Mutating a nanobody against a menaquinone reductase subunit

The target is the iron-sulfur cluster-binding subunit of a bacterial menaquinone reductase.

Target sequence: MTKWGMVIDLEKCTGCQACTAACGMENSRLPGEHWQDVIFFHEGEFPSTQLKWFPRPCMHCENPSCVAVCPTRATYKSEDGHVLVDWERCIGCKYCMIACPYGVRFYTEEKPSYGGPDMKQVFKGEEGRSWSPPWKSPQEDWKHGVGVQPHDVVSKCTFCYHRVSKAPKGTVDLDPQNPATREFTPACVVTCGPGARLFGDLSNPNSEVSRQIANKNGVRLLDHLGNKPQVYYLTGEGGSVPADRSTKPKV

Starting nanobody, numbered sequentially along the chain: QVQLVESGGGLVQAGGSLRLSCAASRYTSSTIAMAWFRRAPGKEREFVAAIFVDVDKAYYADSVKGRFTISRDHAKNTVSLQMNSLRPEDTAVYYCAIQETPGWLDDPELYSYWGQGTRVTVSA

Structure prediction before any mutation:
């Protein structure tokens, strides 16, 4: 049984925010709803401080607190390790946001849209409509988001379920450099220039994610809480030291 | 402790309507959801409908969706279940329940307080 997981190599990450931007475009996220975000922080004492970064998607926990508190079972766990939200069942109570220790859930008051600037000018008589563009996002045929995501629901990273769920049975690694798997690989992994992100089957000891975790002593965020997150970080200082610490990418 | 008292049960012909009411014995500011369950003879308790206090939203079991309406009087801390288009399979003892901690609505073990029940009989 496939158990999808992600490895993020903090020594390779440059803090460029490409993963944040790719996720936002792939999933039609509103500004400020970063399903994948890179957290910036400082370590050390002035004037010897270092800027660090910490990429943080949803952890897709093996024991997810968010599933346990969801009254309608709108938040659920798939057999292949995805933690998903069924928006038809979601009542917007936000209990999952409170229960999640990682801060990776968002309450969506407006319907997300996929479109460029000035889209309202394309529609005659459409002035004042901010949520009904002529474009459909690539994800609108996605099972849980058929059509535009409704307002007043919670959203989160899906491990790009719409891509990953289509991978052939028996796939062990989703590698953007491999043409056979690129289209099934999460957008944040595909866009990562330094190759800091890996995605694959954690249940297979021969997968690249499993080998990297074992060989580089991969760790899980807040592991003592018992949520058993399925995103592992390879040890480092919490981000790349060489990256420009004065720059914060716009999304 | 909170005590729940159901009322409004009775005998009704198929296709008829009935309105159940549930009153709490005292104010329950920690209430997350107020729900109705029912138990038909020889069967386990099943979820019927719930209303969430904070978001003022109702949620219904598929078997009653469109026929039943749950409502809450915020000032009196009471919940009502309007049952329309009743069928003989709706015959059951109906229970009011309160959930005080987040959890699955359809799991009766996750409810803190229960009423004694009110009988509804729908004749063919």
């Amino acid at each position: 049984m496939t158990k999808w997981g992600m490895v993020i190599d903090l020594e390779k990450c440059t803090g460029c925010q490409a993963c944040t931007a790719a996720c936002g475009m792939e999933n039609s996220r509103l500004p400020g709803e970063h399903w994948q975000d890179v957290i910036f922080f400082h370590e050390g004492e002035f004037p010897s401080t270092q800027l660090k970064w910490f990429p943080r998607p949803c952890m897709h926990c093996e024991n997810p607190s968010c599933v346990a508190v969801c009254p309608t079972r709108a938040t659920y766990k798939s057999e292949d390790g995805h933690v998903l939200v069924d928006w038809e069942r979601c009542i917007g109570c936000k209990y999952c946001m409170i229960a999640c220790p990682y801060g990776v859930r968002f309450y969506t008051e407006e319907k997300p849209s996929y479109g460029g600037p000035d889209m309202k000018q394309v529609f005659k008589g459409e002035e004042g409509r901010s949520w009904s563009p002529p474009w459909k996002s690539p994800q609108e045929d996605w099972k849980h988001g058929v059509g535009v995501q409704p307002h007043d629901v919670v959203s989160k990273c899906t491990f790009c379920y719409h891509r990953v769920s289509k991978a052939p049975k028996g796939t062990v690694d989703l590698d953007p450099q491999n043409p056979a798997t690129r289209e099934f690989t999460p957008a944040c992994v595909v866009t990562c220039g330094p190759g800091a992100r890996l995605f694959g089957d954690l249940s297979n000891p021969n997968s690249e994610v499993s080998r990297q975790i074992a060989n580089k002593n991969g760790v899980r965020l807040l592991d003592h809480l018992g949520n058993k997150p399925q995103v592992y970080y390879l040890t480092g200082e919490g981000g790349s030291v060489p990256a420009d610490r004065s720059t914060k990418p716009k999304v | 402790q909170v005590q729940l008292v159901e009322s409004g049960g009775g005998l009704v012909q198929a296709g008829g309507s009935l309105r159940l009411s549930c009153a709490a014995s005292r104010y329950t500011s920690s209430t997350i959801a107020m729900a109705w369950f029912r138990r038909a003879p020889g069967k386990e308790r099943e979820f019927v409908a719930a209303i969430f206090v904070d978001v003022d939203k109702a949620y219904y079991a598929d078997s009653v969706k469109g026929r039943f309406t749950i409502s809450r009087d915020h000032a009196k801390n009471t919940v009502s279940l309007q049952m329309n288009s009743l069928r003989p399979e709706d015959t059951a003892v109906y229970y009011c329940a309160i959930q005080e901690t987040p959890g699955w609505l359809d799991d009766p073990e996750l409810y803190s307080y229960w009423g004694q029940g009110t009988r509804v009989t729908v004749s063919a």

Every structure here is modelled, and every verdict on binding is a prediction drawn from those models, not a measurement.

Trial 1. Problem: Would W104S+D106S be a step backward for this binder? Solution: Yes, predicted binding worsens. In the binder's CDR3, W104 hydrogen-bonds to the backbone of target V67 and lies against target R73, while D106 forms a salt bridge with that arginine. The mutant cannot be placed reliably on the target. Serine offers neither a broad surface nor a charge, so either loss could be responsible.

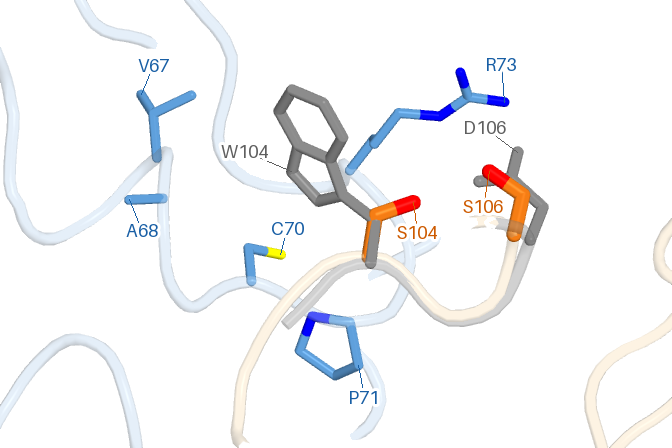
W104S+D106S near target V67, P71 and R73, with old side chains gray, new ones orange and target residues blue. In every panel, a dashed line is a polar contact in that particular model; the discussion ignores those that don't recur across predictions.

Trial 2. Problem: Is the effect of S29D+V55N on affinity positive, negative, or null? Solution: Negative, by prediction. S29 in CDR1 has no lasting contact, and V55 in CDR2 only grazes target I91, G92 and C93. The mutant's binding position is uncertain. A polar amide may suit this largely nonpolar spot poorly, but such faint contacts explain little.

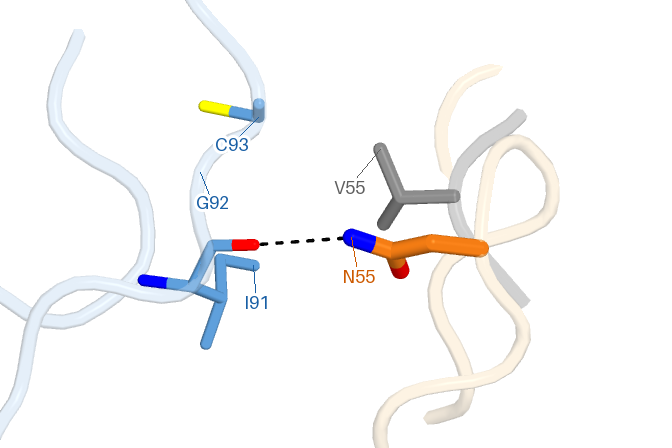
V55N beside target I91, G92 and C93.

Trial 3. Problem: Should we expect I32A+F52H+L105R to boost binding? Solution: No, expect a decline. Binder I32 rests on target Y95, binder F52 on target P71 and I91, and binder L105 both touches P71 and shares a backbone hydrogen bond with it. No convincing arrangement emerges for the mutant. Making these hydrophobic residues smaller, polar or charged probably spoils their packing, though their effects cannot be separated.

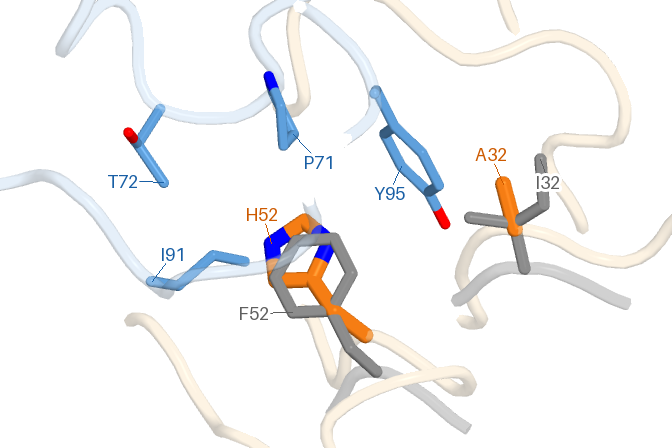
F52H and I32A with target P71, T72, I91 and Y95.

Trial 4. Problem: Does S29D+W104L+D107E improve, impair, or maintain binding? Solution: It is predicted to improve it. Binder L104 gives up tryptophan's hydrogen bond but packs against target P71 and R73. Binder E107 forms a salt bridge with R73, plausibly because glutamate reaches farther than the unengaged aspartate. Position 29 still has no stable partner. Binder F52 shifts from target P71 to C93 and Y95, and binder I32 leaves Y95. No mutation earns the credit alone, and all three pass into the parent, the design on which the next trial builds.

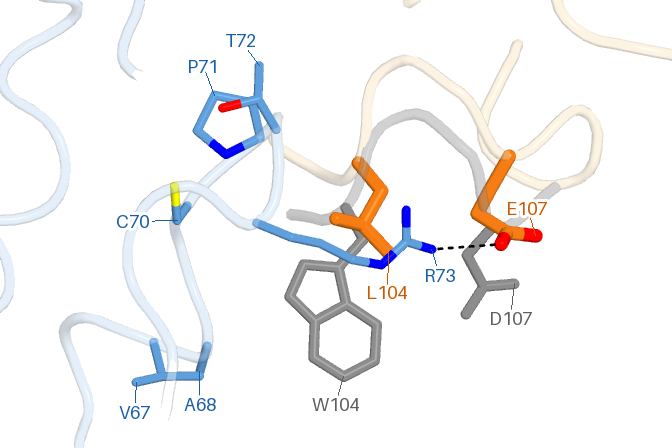
W104L and D107E around target P71, T72 and R73.

Trial 5. Problem: Would P102A+L105P set the binder back? Solution: Yes, modelled binding worsens sharply. The parent's P102 leans on target Y95, and its L105 holds target P71 through both side chain and backbone. The mutant has no dependable placement. Proline lacks an amide hydrogen and restricts the backbone, so it may break the bond to P71, while removing the proline at 102 may loosen CDR3.

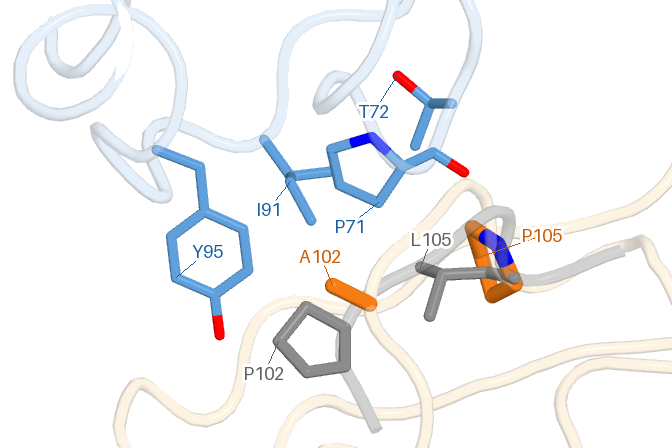
P102A+L105P laid onto the parent's pose, near target P71, T72, I91 and Y95.

Trial 6. Problem: Is the effect of V55S+Y59H+L104F positive, negative, or null? Solution: Roughly null in the prediction, so the parent stays. Binder H59 still meets target T72 but lacks tyrosine's hydrogen bond to target R89. Binder S55 gains a hydrogen bond to the backbone of target I91, and binder K57 bonds to the backbone of target H151 and D152. F104 keeps leucine's partners. The gains and the loss may cancel.

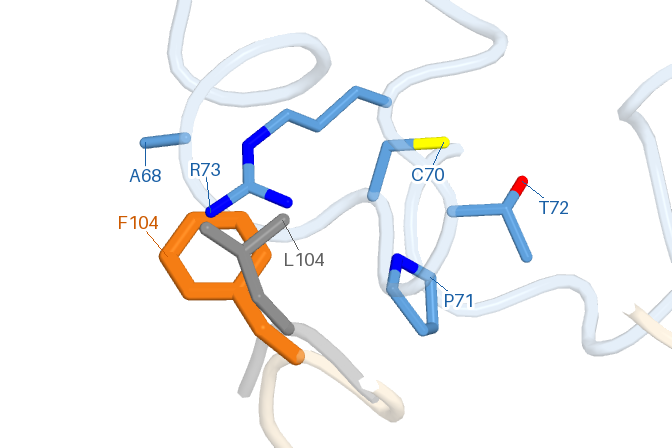
L104F beside target C70, P71 and R73.

Trial 7. Problem: Should we expect A58G+L105I to strengthen binding? Solution: Yes, a boost is predicted, and this becomes the parent. Binder I105 keeps the packing and backbone bond with target P71, while G58 loses alanine's faint touch on target I91. Binder F52 moves from target C93 and Y95 to P71 and T72, binder K57 gains a hydrogen bond to the backbone of target C90, and binder L104 leaves P71. Glycine's flexibility may let CDR2 settle differently, but neither mutation is tested alone.

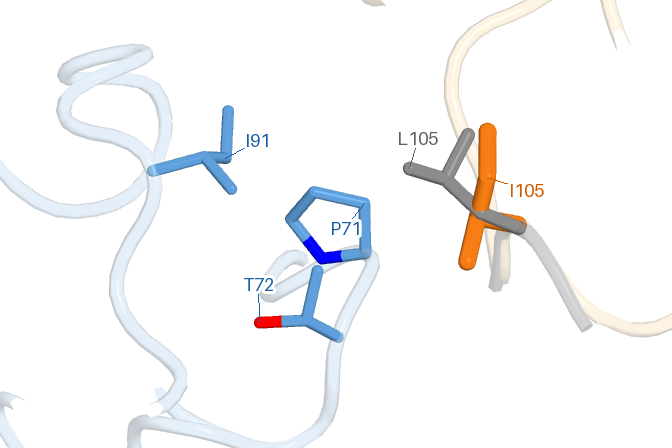
L105I among target P71, T72 and I91.

Trial 8. Problem: Is F52L+L104W+S112Q likely to improve, impair, or maintain binding? Solution: Predicted binding is about maintained, and the parent is kept. Binder L52 retains target P71 and I91 and trades T72 for C93 and Y95. Binder W104 lies on target R73 as leucine does, and position 112 stays out of steady contact. Binder I105 picks up T72, but K57 loses its bond to target C90, perhaps offsetting the new packing.

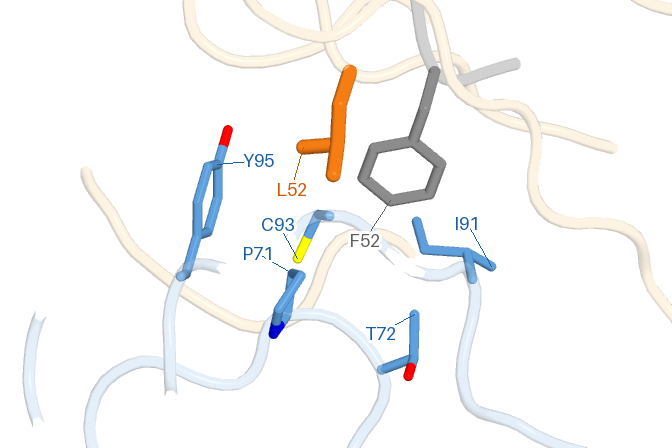
F52L with target P71, T72, I91, C93 and Y95.

Trial 9. Problem: Would L104W+I105L be a step backward? Solution: Yes, a large one in computed binding. Binder W104 touches target P71 as well as R73, and binder L105 keeps isoleucine's hold on P71. Elsewhere, binder F52 exchanges target T72 for C93 and Y95, and the bond from binder K57 to target C90 disappears. The bulky tryptophan may disturb the overall fit, though the contacts do not account for so steep a fall.

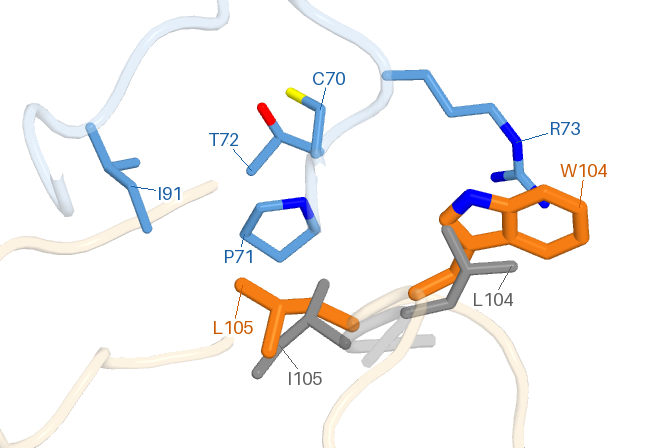
L104W+I105L near target P71, T72, R73 and I91.

Trial 10. Problem: Is the effect of L104W+S112Q on affinity positive, negative, or null? Solution: The predicted effect is negative. Binder W104 adds target P71 to its contact with R73, and Q112 finds no regular partner, so the contacts offer no clear cause. Trial 8 differs only by including F52L and holds level, which suggests that leucine at 52 helps in this background.

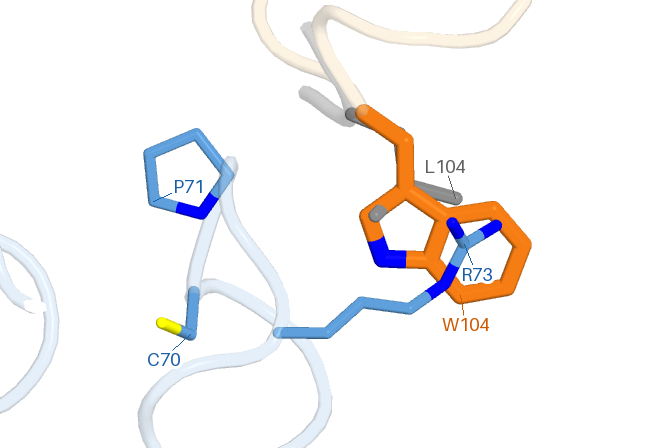
L104W beside target C70, P71 and R73.

Trial 11. Problem: Should we expect a boost from G103L+I105L? Solution: No, expect weaker binding. Binder L103 only brushes target P71, as glycine does, and L105 preserves the contacts of I105. Binder F52 swaps target T72 for C93 and Y95, and binder P102 also reaches Y95. Leucine at 103 may cost the loop a shape that glycine allows, although I105L could contribute.

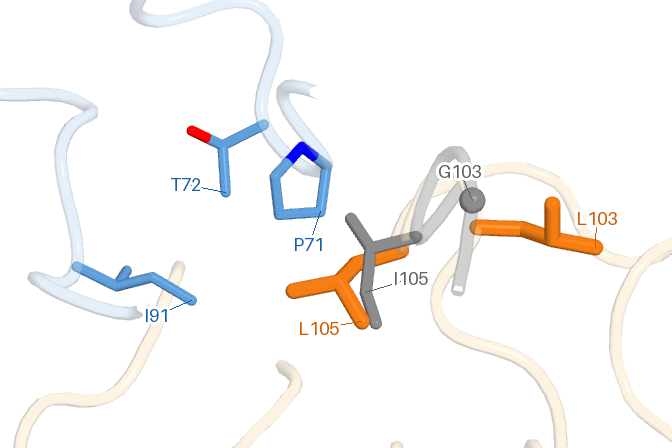
G103L+I105L with target P71, T72 and I91.

Trial 12. Problem: Does F52L+I105L improve, impair, or maintain binding? Solution: Modelled binding improves, making this the parent. Binder L52 leaves target P71 and T72 and sits against I91, C93 and Y95. The restored L105 keeps its grip on P71, binder L104 regains that proline, and binder V55 now presses on target C93. A branched aliphatic side chain may fit this patch better than a flat ring. Since I105L also appears in declining variants, F52L is the likelier source of the gain, in line with trials 8 and 10.

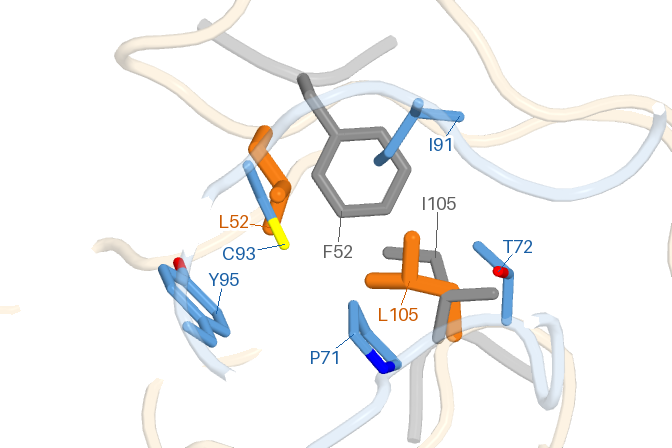
F52L+I105L among target P71, T72, I91, C93 and Y95.

Trial 13. Problem: Would D54I+K57F move this binder backward? Solution: Yes, predicted binding worsens. Binder I54 packs against target Y95, which aspartate hardly reaches, and binder I32 and P102 join it there. Binder F57 still lies on target I91 but loses lysine's hydrogen bond to C90. Also gone are binder Y59's bond to target R89 and the packing of binder L52 on I91 and V55 on C93. Extra hydrophobic contact apparently cannot repay this disruption of CDR2.

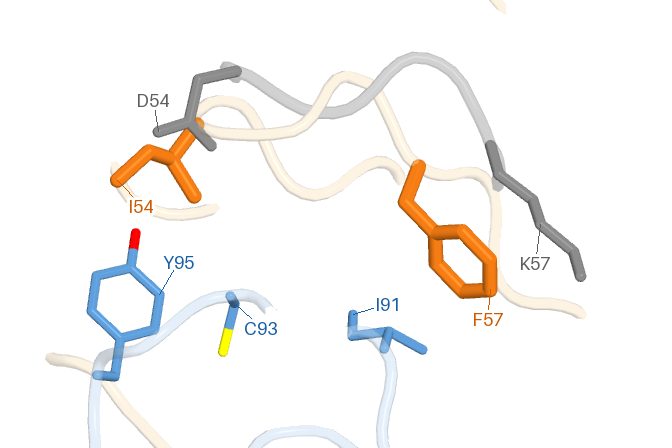
D54I+K57F near target I91, C93 and Y95, with the parent laid onto the new pose.

Trial 14. Problem: Is the effect of T31I+Q99D+L104W positive, negative, or null? Solution: Negative, as computed. Binder positions 31 and 99 have no consistent target contact before or after, and W104 keeps leucine's partners, target P71 and R73. Binder D54 gains packing and a hydrogen bond with target Y95, but binder K57 loses its bond to target C90 and binder Y59 its packing on target R89. Tryptophan is again a suspect, though the other mutations could act indirectly.

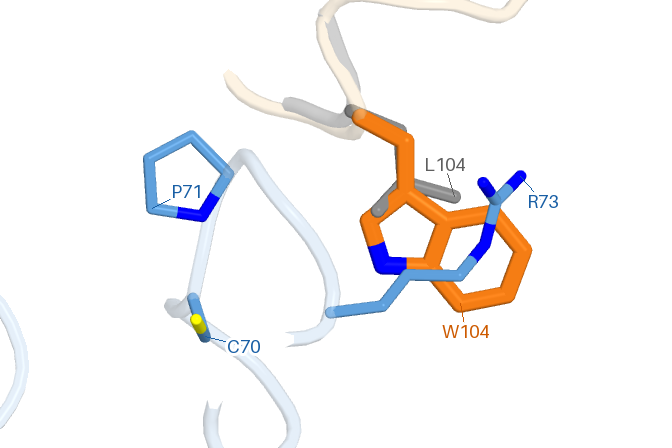
L104W next to target C70, P71 and R73.

Trial 15. Problem: Should we expect Y59L+L104G to boost binding? Solution: No, expect a steep decline. The parent's Y59 lies against target T72, R89 and I91 and hydrogen-bonds to R89 and the T72 backbone, whereas leucine keeps only the T72 packing. Binder G104 merely skims the surface that leucine covers at target P71 and R73. Binder L52 gains P71, but K57 lets go of target C90. Stripping contacts from CDR2 and CDR3 together probably explains the size of the drop.

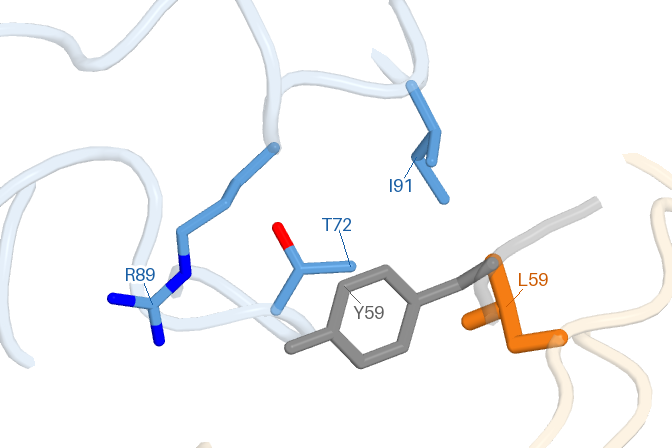
Y59L with target T72, R89 and I91.

The best design comes from trial 12 and carries S29D+F52L+A58G+W104L+D107E relative to the start. Its predicted binding is far better than the starting nanobody's, with moderate confidence in the modelled interface.

Final sequence: QVQLVESGGGLVQAGGSLRLSCAASRYTDSTIAMAWFRRAPGKEREFVAAILVDVDKGYYADSVKGRFTISRDHAKNTVSLQMNSLRPEDTAVYYCAIQETPGLLDEPELYSYWGQGTRVTVSA

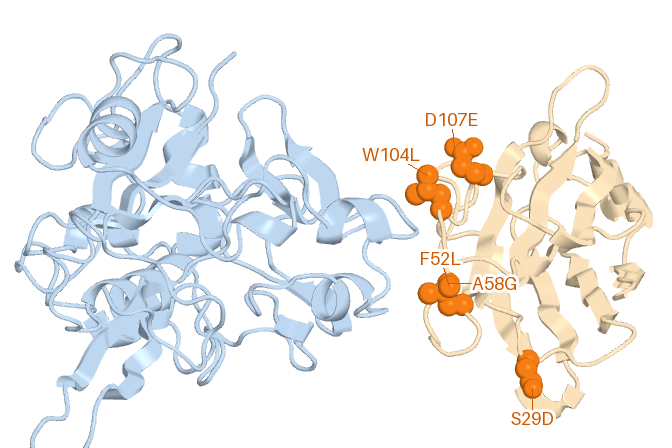
The final complex, with the target pale blue, the binder pale orange and side chains that differ from the start as orange spheres.

What does this target want from a binder? Around target P71 and R73, the predictions favor a CDR3 with aliphatic residues followed by acids. Leucine at 104 covers both target residues, leucine or isoleucine at 105 packs against P71 and bonds to its backbone, and D106 and E107 pair with R73.

Along target R89 to Y95, they favor a CDR2 that combines packing with hydrogen bonds: leucine at 52, valine at 55, lysine at 57 for the target's C90 backbone, and tyrosine at 59 to span target T72 and R89. Binder D29 and G58 come along without steady contacts, and their individual value is untested.

The predictions argue against tiny residues at 104, and variants that restore tryptophan there at best hold level, as does the one with phenylalanine. They also discourage proline or arginine at 105, losing the acid at 106, and purely hydrophobic replacements at 57 or 59, although each of these warnings rests on mutations made in combination.